# Shaping a nanobody against a winged helix-turn-helix protein

The surface this nanobody covers is a largely helical patch of a winged helix-turn-helix domain-containing protein, where leucines lie among charged side chains. Nothing here was measured experimentally: structures and binding effects alike are computational predictions.

Target: MNQNQQILNYMLEGNKITPLEALQKFNCLRLGARIWDLEKEYPALKIKHDLIEVESGKHVAEYSIEDLTLLLRSKTCK

Starting nanobody: EVQLQASGGGLVQAGGSLRLSCAASGRTSSILVTAWFRQAPGKEREFVTAIQSRGGSTSYTDSVKGRFTISRDNAKNTVYLEMNSLKPEDTAVYYCATATSSGISRSFLDNLISYWGQGTQVTVSS

Predicted structure:
Amino acid sequence: MNQNQQILNYMLEGNKITPLEALQKFNCLRLGARIWDLEKEYPALKIKHDLIEVESGKHVAEYSIEDLTLLLRSKTCK
Amino acid sequence: EVQLQASGGGLVQAGGSLRLSCAASGRTSSILVTAWFRQAPGKEREFVTAIQSRGGSTSYTDSVKGRFTISRDNAKNTVYLEMNSLKPEDTAVYYCATATSSGISRSFLDNLISYWGQGTQVTVSS
């Protein structure tokens, strides 16, 4: 399973992910690039981009997938 | 792979109630969301409701809000649809369906659903 698929599956399971978590869990050094790859490959996914503040006062990215129940409703309500 | 068994359909009078069950077997830990769809004669299959496996988030189509309730029993790997205040317009074949983490593909995201159960008929008489 490649890095993009590992990160996608992690988020599909309801998890949020930061660059540190991507490095620790998936040996991923460039989470933002992987998120961009996923958005191009799966344009129907709504990947949420947050900027969160950690205890050091620095800001880091956090990515997640919006609620799948809403996604299912939107794709079938045309 | 996941197998889904829908049951609980039948004939009821308007104003009545039914509870549908969707029992899952196989790789049930991979299920991300379970949904109910319905198809009335001569109509396209439509979304009814869904429940997320983690967190219990739900959504409903507008025509069933306040009348239908989706729930999950994790111990039984079963999702329920409690249907109250039934109307003749609810008459349809009801299908349960899942999206799974292992079934993700480009074609999956066009439809999102990995597995479908057999339908169960609900008929509401006036």
């Amino acid at each position: 399973m490649n890095q993009n698929q590992q990160i996608l599956n992690y988020m599909l399971e309801g998890n949020k992910i930061t660059p540190l978590e991507a490095l620790q869990k998936f040996n991923c050094l460039r989470l933002g690039a992987r998120i961009w790859d996923l958005e191009k490959e799966y344009p129907a996914l709504k990947i949420k981009h947050d900027l969160i503040e950690v205890e050091s006062g620095k800001h880091v990215a956090e990515y997640s997938i919006e609620d799948l129940t809403l996604l299912l409703r939107s794709k079938t309500c045309k | 792979e996941v197998q889904l068994q829908a049951s609980g359909g039948g004939l009821v009078q308007a104003g009545g109630s039914l509870r549908l069950s969707c029992a899952a077997s196989g790789r049930t830990s991979s299920i991300l969301v379970t949904a109910w769809f319905r198809q009335a004669p001569g109509k396209e299959r439509e979304f009814v409701t869904a429940i997320q496996s983690r967190g219990g988030s739900t959504s409903y189509t507008d025509s069933v809000k306040g009348r239908f309730t989706i729930s999950r029993d994790n111990a039984k790997n079963t999702v329920y649809l409690e249907m109250n205040s039934l109307k003749p317009e609810d008459t349809a074949v009801y299908y349960c369906a899942t999206a799974t983490s292992s079934g993700i593909s480009r074609s999956f995201l066009d439809n999102l659903i990995s597995y479908w159960g057999q339908g169960t008929q609900v008929t509401v008489s006036s």

Numbering is sequential along each chain, with no antibody scheme. Each candidate mutates the running best, initially the starting nanobody, and is compared with it. Residues are the binder's unless marked as the target's.

## 1. Positions 52, 59 and 106

Do tryptophans in place of Gln52 and Ser59, with glutamate in place of Arg106, improve binding? Gln52 grazes target residues 67–69, Ser59 hydrogen-bonds to target Thr69's backbone, and Arg106 has no steady partner.

No, predicted binding is worse, and no reliable pose emerges. The large rings may crowd the CDR2 loop, but no mutation can be singled out.

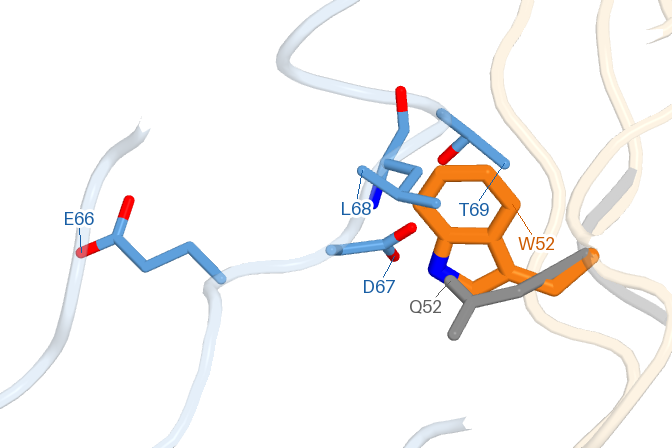
Tryptophan in place of Gln52, overlaid on the earlier pose near target residues 66–69, with the old side chain gray, the new orange and the target blue. Each close-up shows one of several predicted models, with close polar atoms joined by dashes; some don't hold up in repeat predictions, and the text doesn't count them.

## 2. Position 110

Does glycine in place of Asp110, which brushes target Lys75, make the binder stickier?

Yes, it is predicted to be stickier and becomes the running best. Gly110 only skims target Ala44 and Lys75, so the benefit may lie in freeing the CDR3 loop to bend.

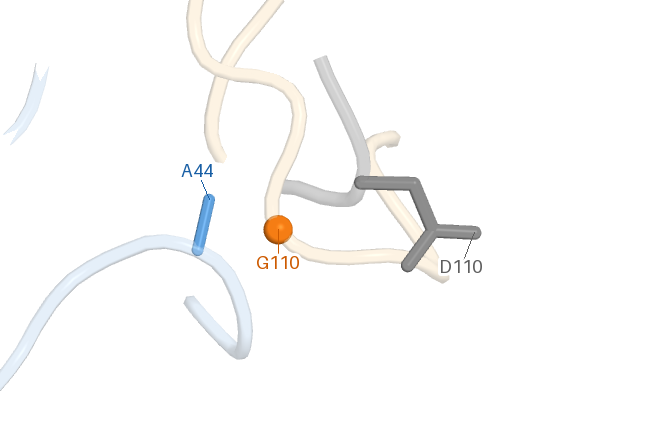
Glycine in place of Asp110 near target Ala44, with the old binder overlaid on the new pose.

## 3. Position 110

How would leucine in place of Gly110, lightly touching target Ala44 and Lys75, change the interaction?

It would weaken it, the prediction says. Leucine merely grazes target Lys75, while the binder shifts and loses contacts through Gln52, Ile104 and Leu112. A side chain here seems to disturb the loop's seating.

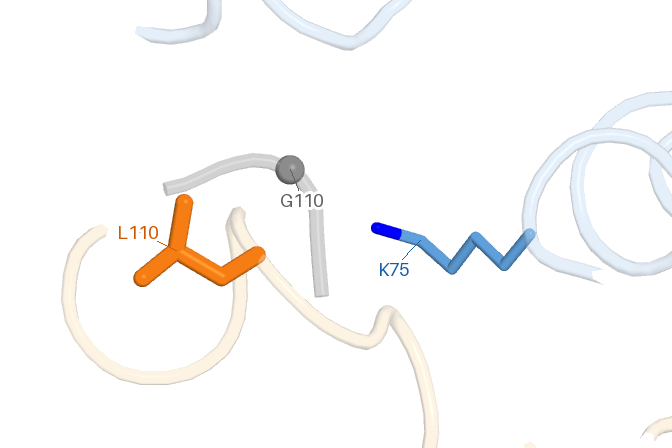
Leucine in place of Gly110 near target Lys75, with the old binder overlaid on the new pose.

## 4. Position 58

What impact does proline in place of Thr58, which skims target Thr69, have on binding strength?

Predicted strength decreases, and the pose becomes uncertain. Proline restricts the backbone and lacks an amide hydrogen, so it may distort this stretch of CDR2.

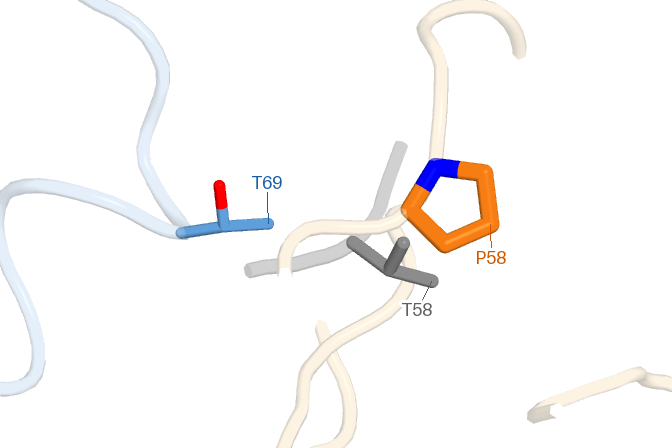
Proline in place of Thr58 near target Thr69.

## 5. Positions 32, 51 and 112

Does phenylalanine in place of Leu32, with threonines in place of Ile51 and Leu112, improve binding? Leu32 rests against target Leu68, Ile51 brushes target Thr69, and Leu112 meets target Ala44, Leu71 and Leu72.

No, predicted binding is far worse, with no dependable pose. Disrupted hydrophobic packing is plausible, though the mutations' effects cannot be separated.

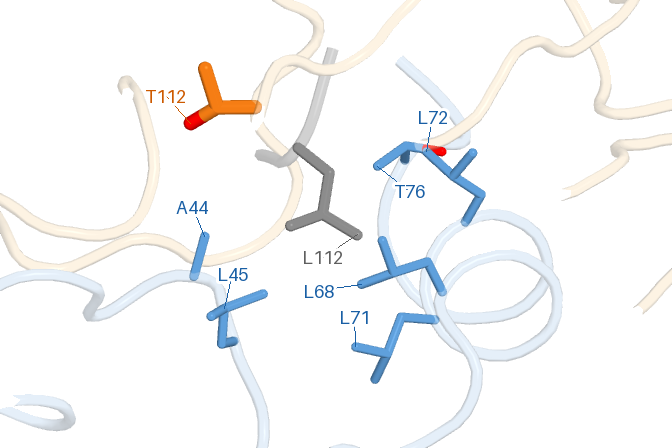
Threonine in place of Leu112, overlaid on the earlier pose near target Ala44, Leu45, Leu68, Leu71, Leu72 and Thr76.

## 6. Position 32

Does tyrosine in place of Leu32, which lies against target Leu68, make the binder stickier?

No, it is predicted to be far less sticky and cannot be placed reliably. A broad ring with a polar tip probably fits poorly where leucine meets leucine.

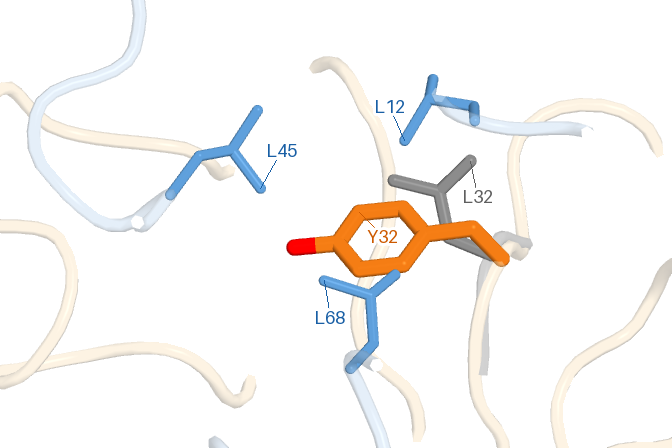
Tyrosine in place of Leu32, overlaid on the earlier pose near target Leu12, Leu45 and Leu68.

## 7. Position 108

How would proline in place of Phe108, which has no lasting target contact, change the interaction?

It would strengthen the modelled interaction, and this becomes the running best. The binder shifts, Pro108 grazes target Glu41, and Gln52 loses its hydrogen bond to target Leu68's backbone. These contacts do not explain the gain.

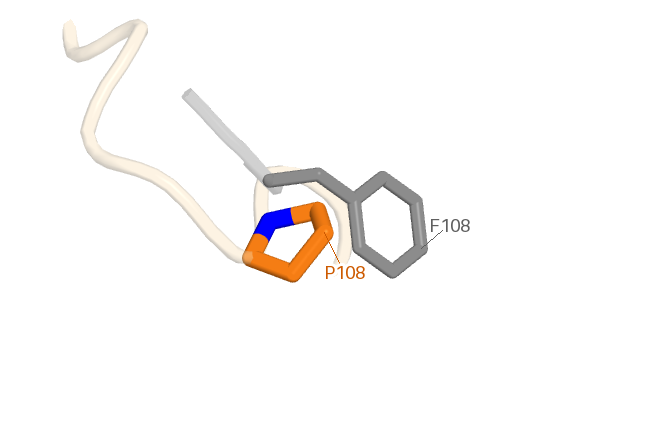
Proline in place of Phe108, with the old binder overlaid on the new pose and no target residue close enough to draw.

## 8. Positions 32, 52 and 104

What do alanine in place of Leu32, serine in place of Gln52 and glycine in place of Ile104 do to binding strength? Leu32 now contacts target Asn9, Leu12 and Glu13. Gln52 hydrogen-bonds to the backbone of target Met11 and Leu12, and Ile104 brushes the same helix.

Predicted strength falls sharply, leaving no trustworthy pose. Together, the shorter residues probably surrender both packing and hydrogen-bonding reach.

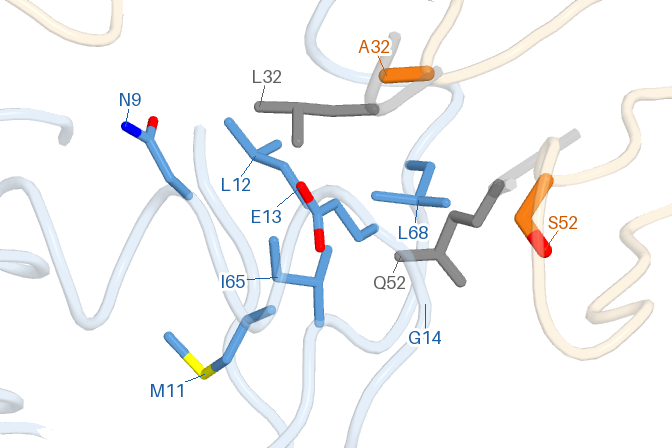
Serine in place of Gln52 and alanine in place of Leu32, near target Asn9, residues 11–14, Ile65 and Leu68.

## 9. Position 109

Does glycine in place of Leu109, which lacks a steady target partner, improve binding?

Yes, predicted binding improves, giving a new running best. Gly109's backbone hydrogen-bonds to target Glu41 and Tyr42, Leu112 gains contact with that tyrosine, and Gln52 bonds to target Ile65's backbone. Shedding the side chain probably lets the loop approach closely.

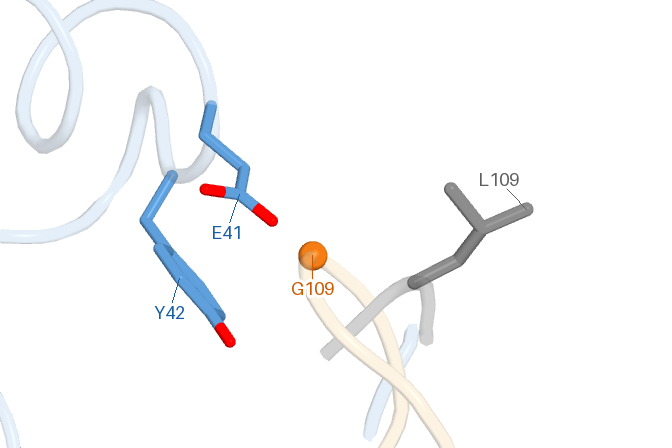
Glycine in place of Leu109 near target Glu41 and Tyr42.

## 10. Position 57

Does lysine in place of Ser57, which sits against target Glu66, make the binder stickier?

No, it is predicted to be less sticky. Lysine hydrogen-bonds to that glutamate's backbone, without a salt bridge, and Ser59 bonds to target Asp67. Gln52 loses its bond to target Ile65, a trade that may not pay in this setting.

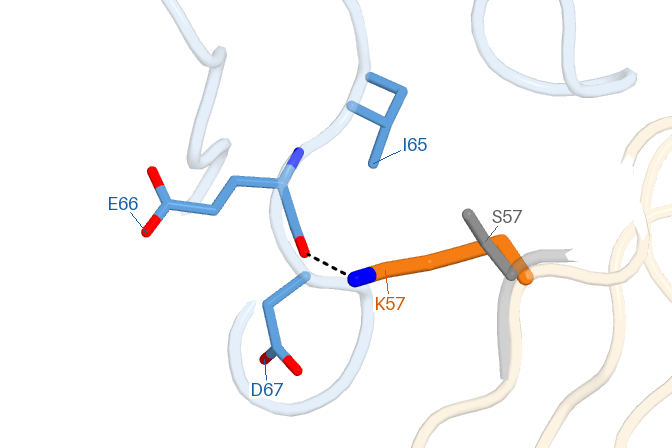
Lysine in place of Ser57 near target Ile65, Glu66 and Asp67.

## 11. Position 105

How would glycine in place of Ser105, which skims target Met1 and Gln5, change the interaction?

It is expected to weaken it. Gly105 still brushes target Gln5, but Gly109 loses its hydrogen bond to target Tyr42. Extra flexibility here may unsettle the loop farther along.

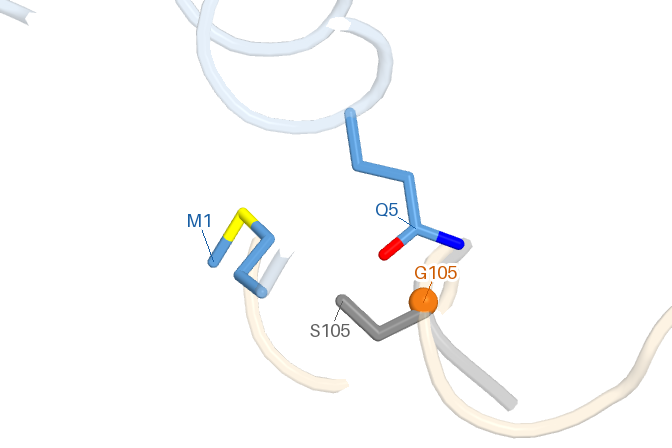
Glycine in place of Ser105 near target Met1 and Gln5.

## 12. Position 110

What impact does aspartate in place of Gly110, now grazing target Tyr42, have on binding strength?

Computed strength decreases. The restored aspartate only skims target Arg73 and Ser74, and Gly109's bond to target Glu41 disappears. Again, the loop appears to sit best without a side chain here.

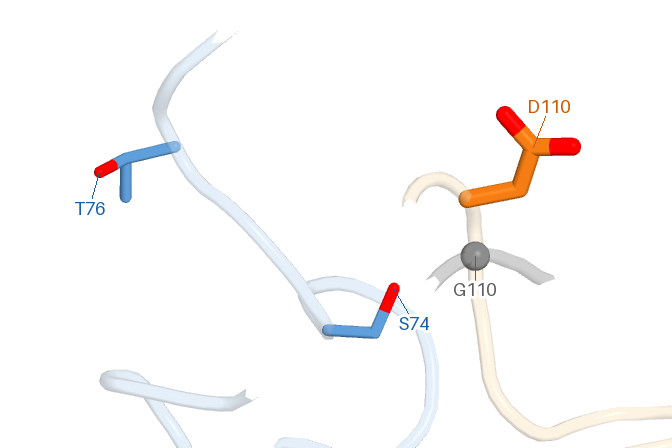
Aspartate in place of Gly110 near target Ser74 and Thr76.

## 13. Position 109

Does isoleucine in place of Gly109, whose backbone bonds to target Glu41 and Tyr42, improve binding?

No, predicted binding is far worse. Those bonds vanish, the binder shifts, and Gln52 and Leu112 lose contacts. Like the original leucine, isoleucine probably obstructs the backbone's approach.

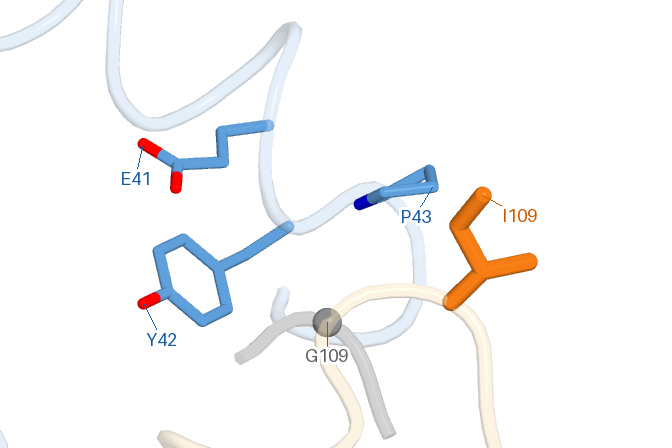
Isoleucine in place of Gly109 near target Glu41, Tyr42 and Pro43.

## 14. Position 52

Does histidine in place of Gln52 make the binder stickier? The glutamine hydrogen-bonds to the backbone of target Met11, Leu12 and Ile65.

No, the model makes it less sticky. Histidine only brushes target Asp67 and Thr69, and Leu32 and Val33 slide toward the helix carrying target Leu68. The ring apparently cannot reproduce the bonds of glutamine's flexible amide.

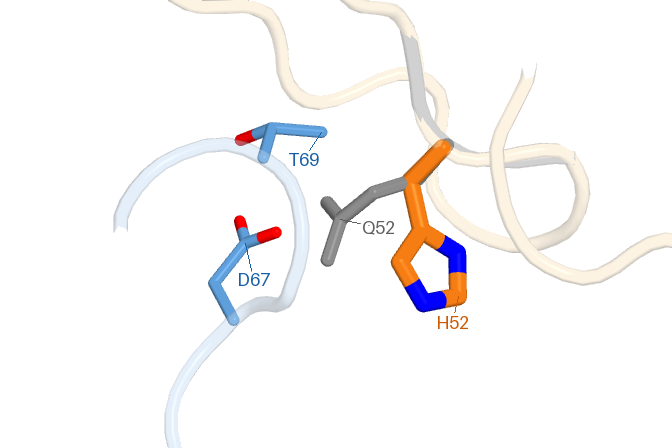
Histidine in place of Gln52 near target Asp67 and Thr69, with the old binder overlaid on the new pose.

## 15. Position 108

How would tyrosine in place of Pro108, lightly touching target Gln5, Glu41 and Tyr42, change the interaction?

It likely wouldn't change predicted binding, so proline stays. Tyrosine grazes target Gln5 and Glu41, while Gly109's hydrogen bonds and Leu112's contact with target Tyr42 disappear. The contacts do not explain why this is tolerated.

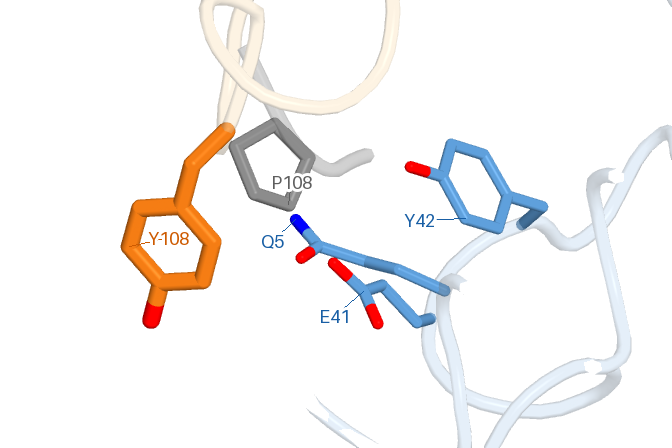
Tyrosine in place of Pro108 near target Gln5, Glu41 and Tyr42.

## 16. Positions 54, 57 and 104

What do glycines in place of Arg54 and Ile104, with lysine in place of Ser57, do to binding strength? Arg54 rests against target Glu13, bonding backbone to backbone. Ser57 meets target Glu66, and Ile104 skims the target's first helix and Tyr42.

Predicted strength is about unchanged, so the running best stays. Gly54 keeps the backbone bond, Lys57 bonds to target Glu66's backbone, and Gly104 has no steady contact. In a shifted pose, Arg106 bonds to target Gln5 and Asn9, perhaps offsetting losses at Gln52 and Gly109.

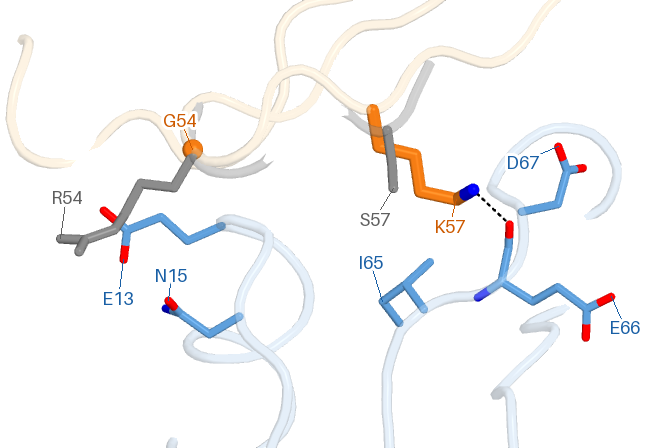
Glycine in place of Arg54 and lysine in place of Ser57, near target Glu13, Asn15 and residues 65–67.

## 17. Positions 57, 103 and 104

Do lysine in place of Ser57, serine in place of Gly103 and glycine in place of Ile104 improve binding? Ser57 contacts target Glu66, Gly103 has no steady partner, and Ile104 brushes the target's first helix and Tyr42.

Yes, predicted binding improves, and all three enter the running best. Lys57 bonds to target Glu66's backbone, while neither Ser103 nor Gly104 holds a contact. As the binder shifts, Phe37 meets target Thr76, Ser59 bonds to target Asp67 and Arg106 to target Gln5, though Gln52 and Gly109 lose some contacts. Lysine alone was unfavorable, so the gain may come from a reshaped CDR3 or from the combination.

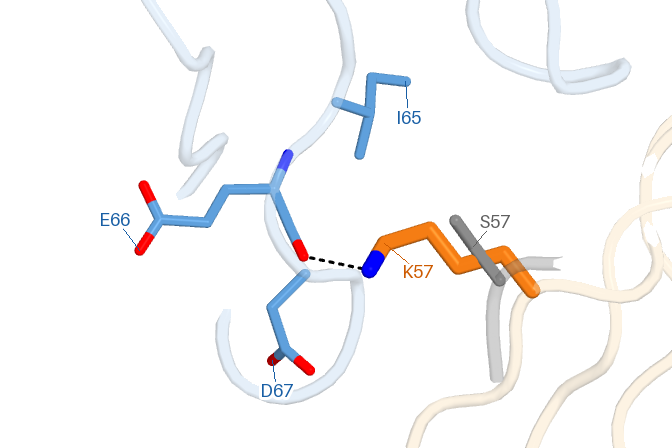
Lysine in place of Ser57 near target Ile65, Glu66 and Asp67.

## 18. Position 111

Does aspartate in place of Asn111, which hydrogen-bonds to target Lys78's backbone, make the binder stickier?

No, it is predicted to be less sticky and is dropped. Aspartate only grazes target Lys75 and Thr76, and Arg106's bonds to target Gln5 and Asn9 are lost, despite new contacts through Gln52 and Ser101. Asparagine can donate a hydrogen bond and charged aspartate cannot, which may be the difference.

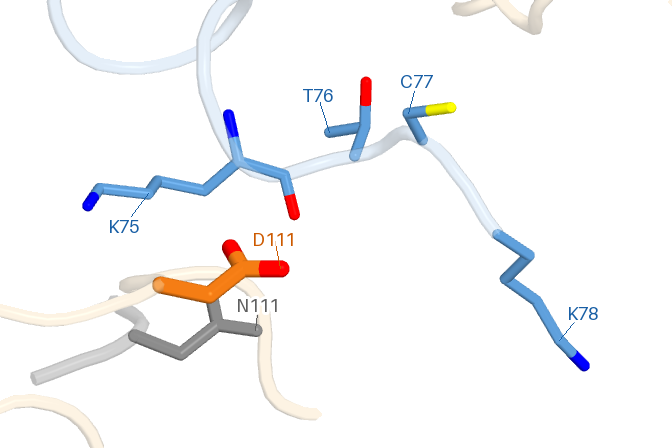
Aspartate in place of Asn111 near target residues 75–78.

## The resulting design

Candidate 17 is the overall best, with a confidently modelled interface and predicted binding far better than at the start. It carries the new residues Lys57, Ser103, Gly104, Pro108, Gly109 and Gly110.

Final sequence: EVQLQASGGGLVQAGGSLRLSCAASGRTSSILVTAWFRQAPGKEREFVTAIQSRGGKTSYTDSVKGRFTISRDNAKNTVYLEMNSLKPEDTAVYYCATATSSSGSRSPGGNLISYWGQGTQVTVSS

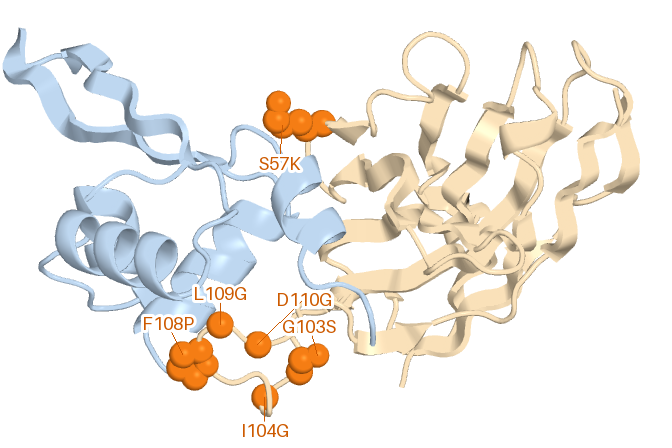
The final complex, with the target pale blue, the binder pale orange and the side chains that differ from the start as orange spheres.

## What this target wants

The predictions favor hydrophobic cover for the target's leucines. Leu32 and Val33 meet target Leu12, Phe47 meets target Leu72, and Leu112 meets target Leu12, Tyr42 and Leu71.

They also favor side chains that donate hydrogen bonds to the target's backbone: Gln52 at target Met11 and Leu12, and Asn111 at target Lys78. Ser59 bonds to target Asp67 and Arg106 to target Gln5 and Asn9, while Lys57 is favored only alongside Ser103 and Gly104.

In CDR3, the predictions favor glycines at 109 and 110, probably because they let the backbone approach target Tyr42, and they accept proline or tyrosine at 108. They argue against bulk at 109 or 110, tyrosine at 32, histidine at 52, proline at 58, glycine at 105, and aspartate at 110 or 111.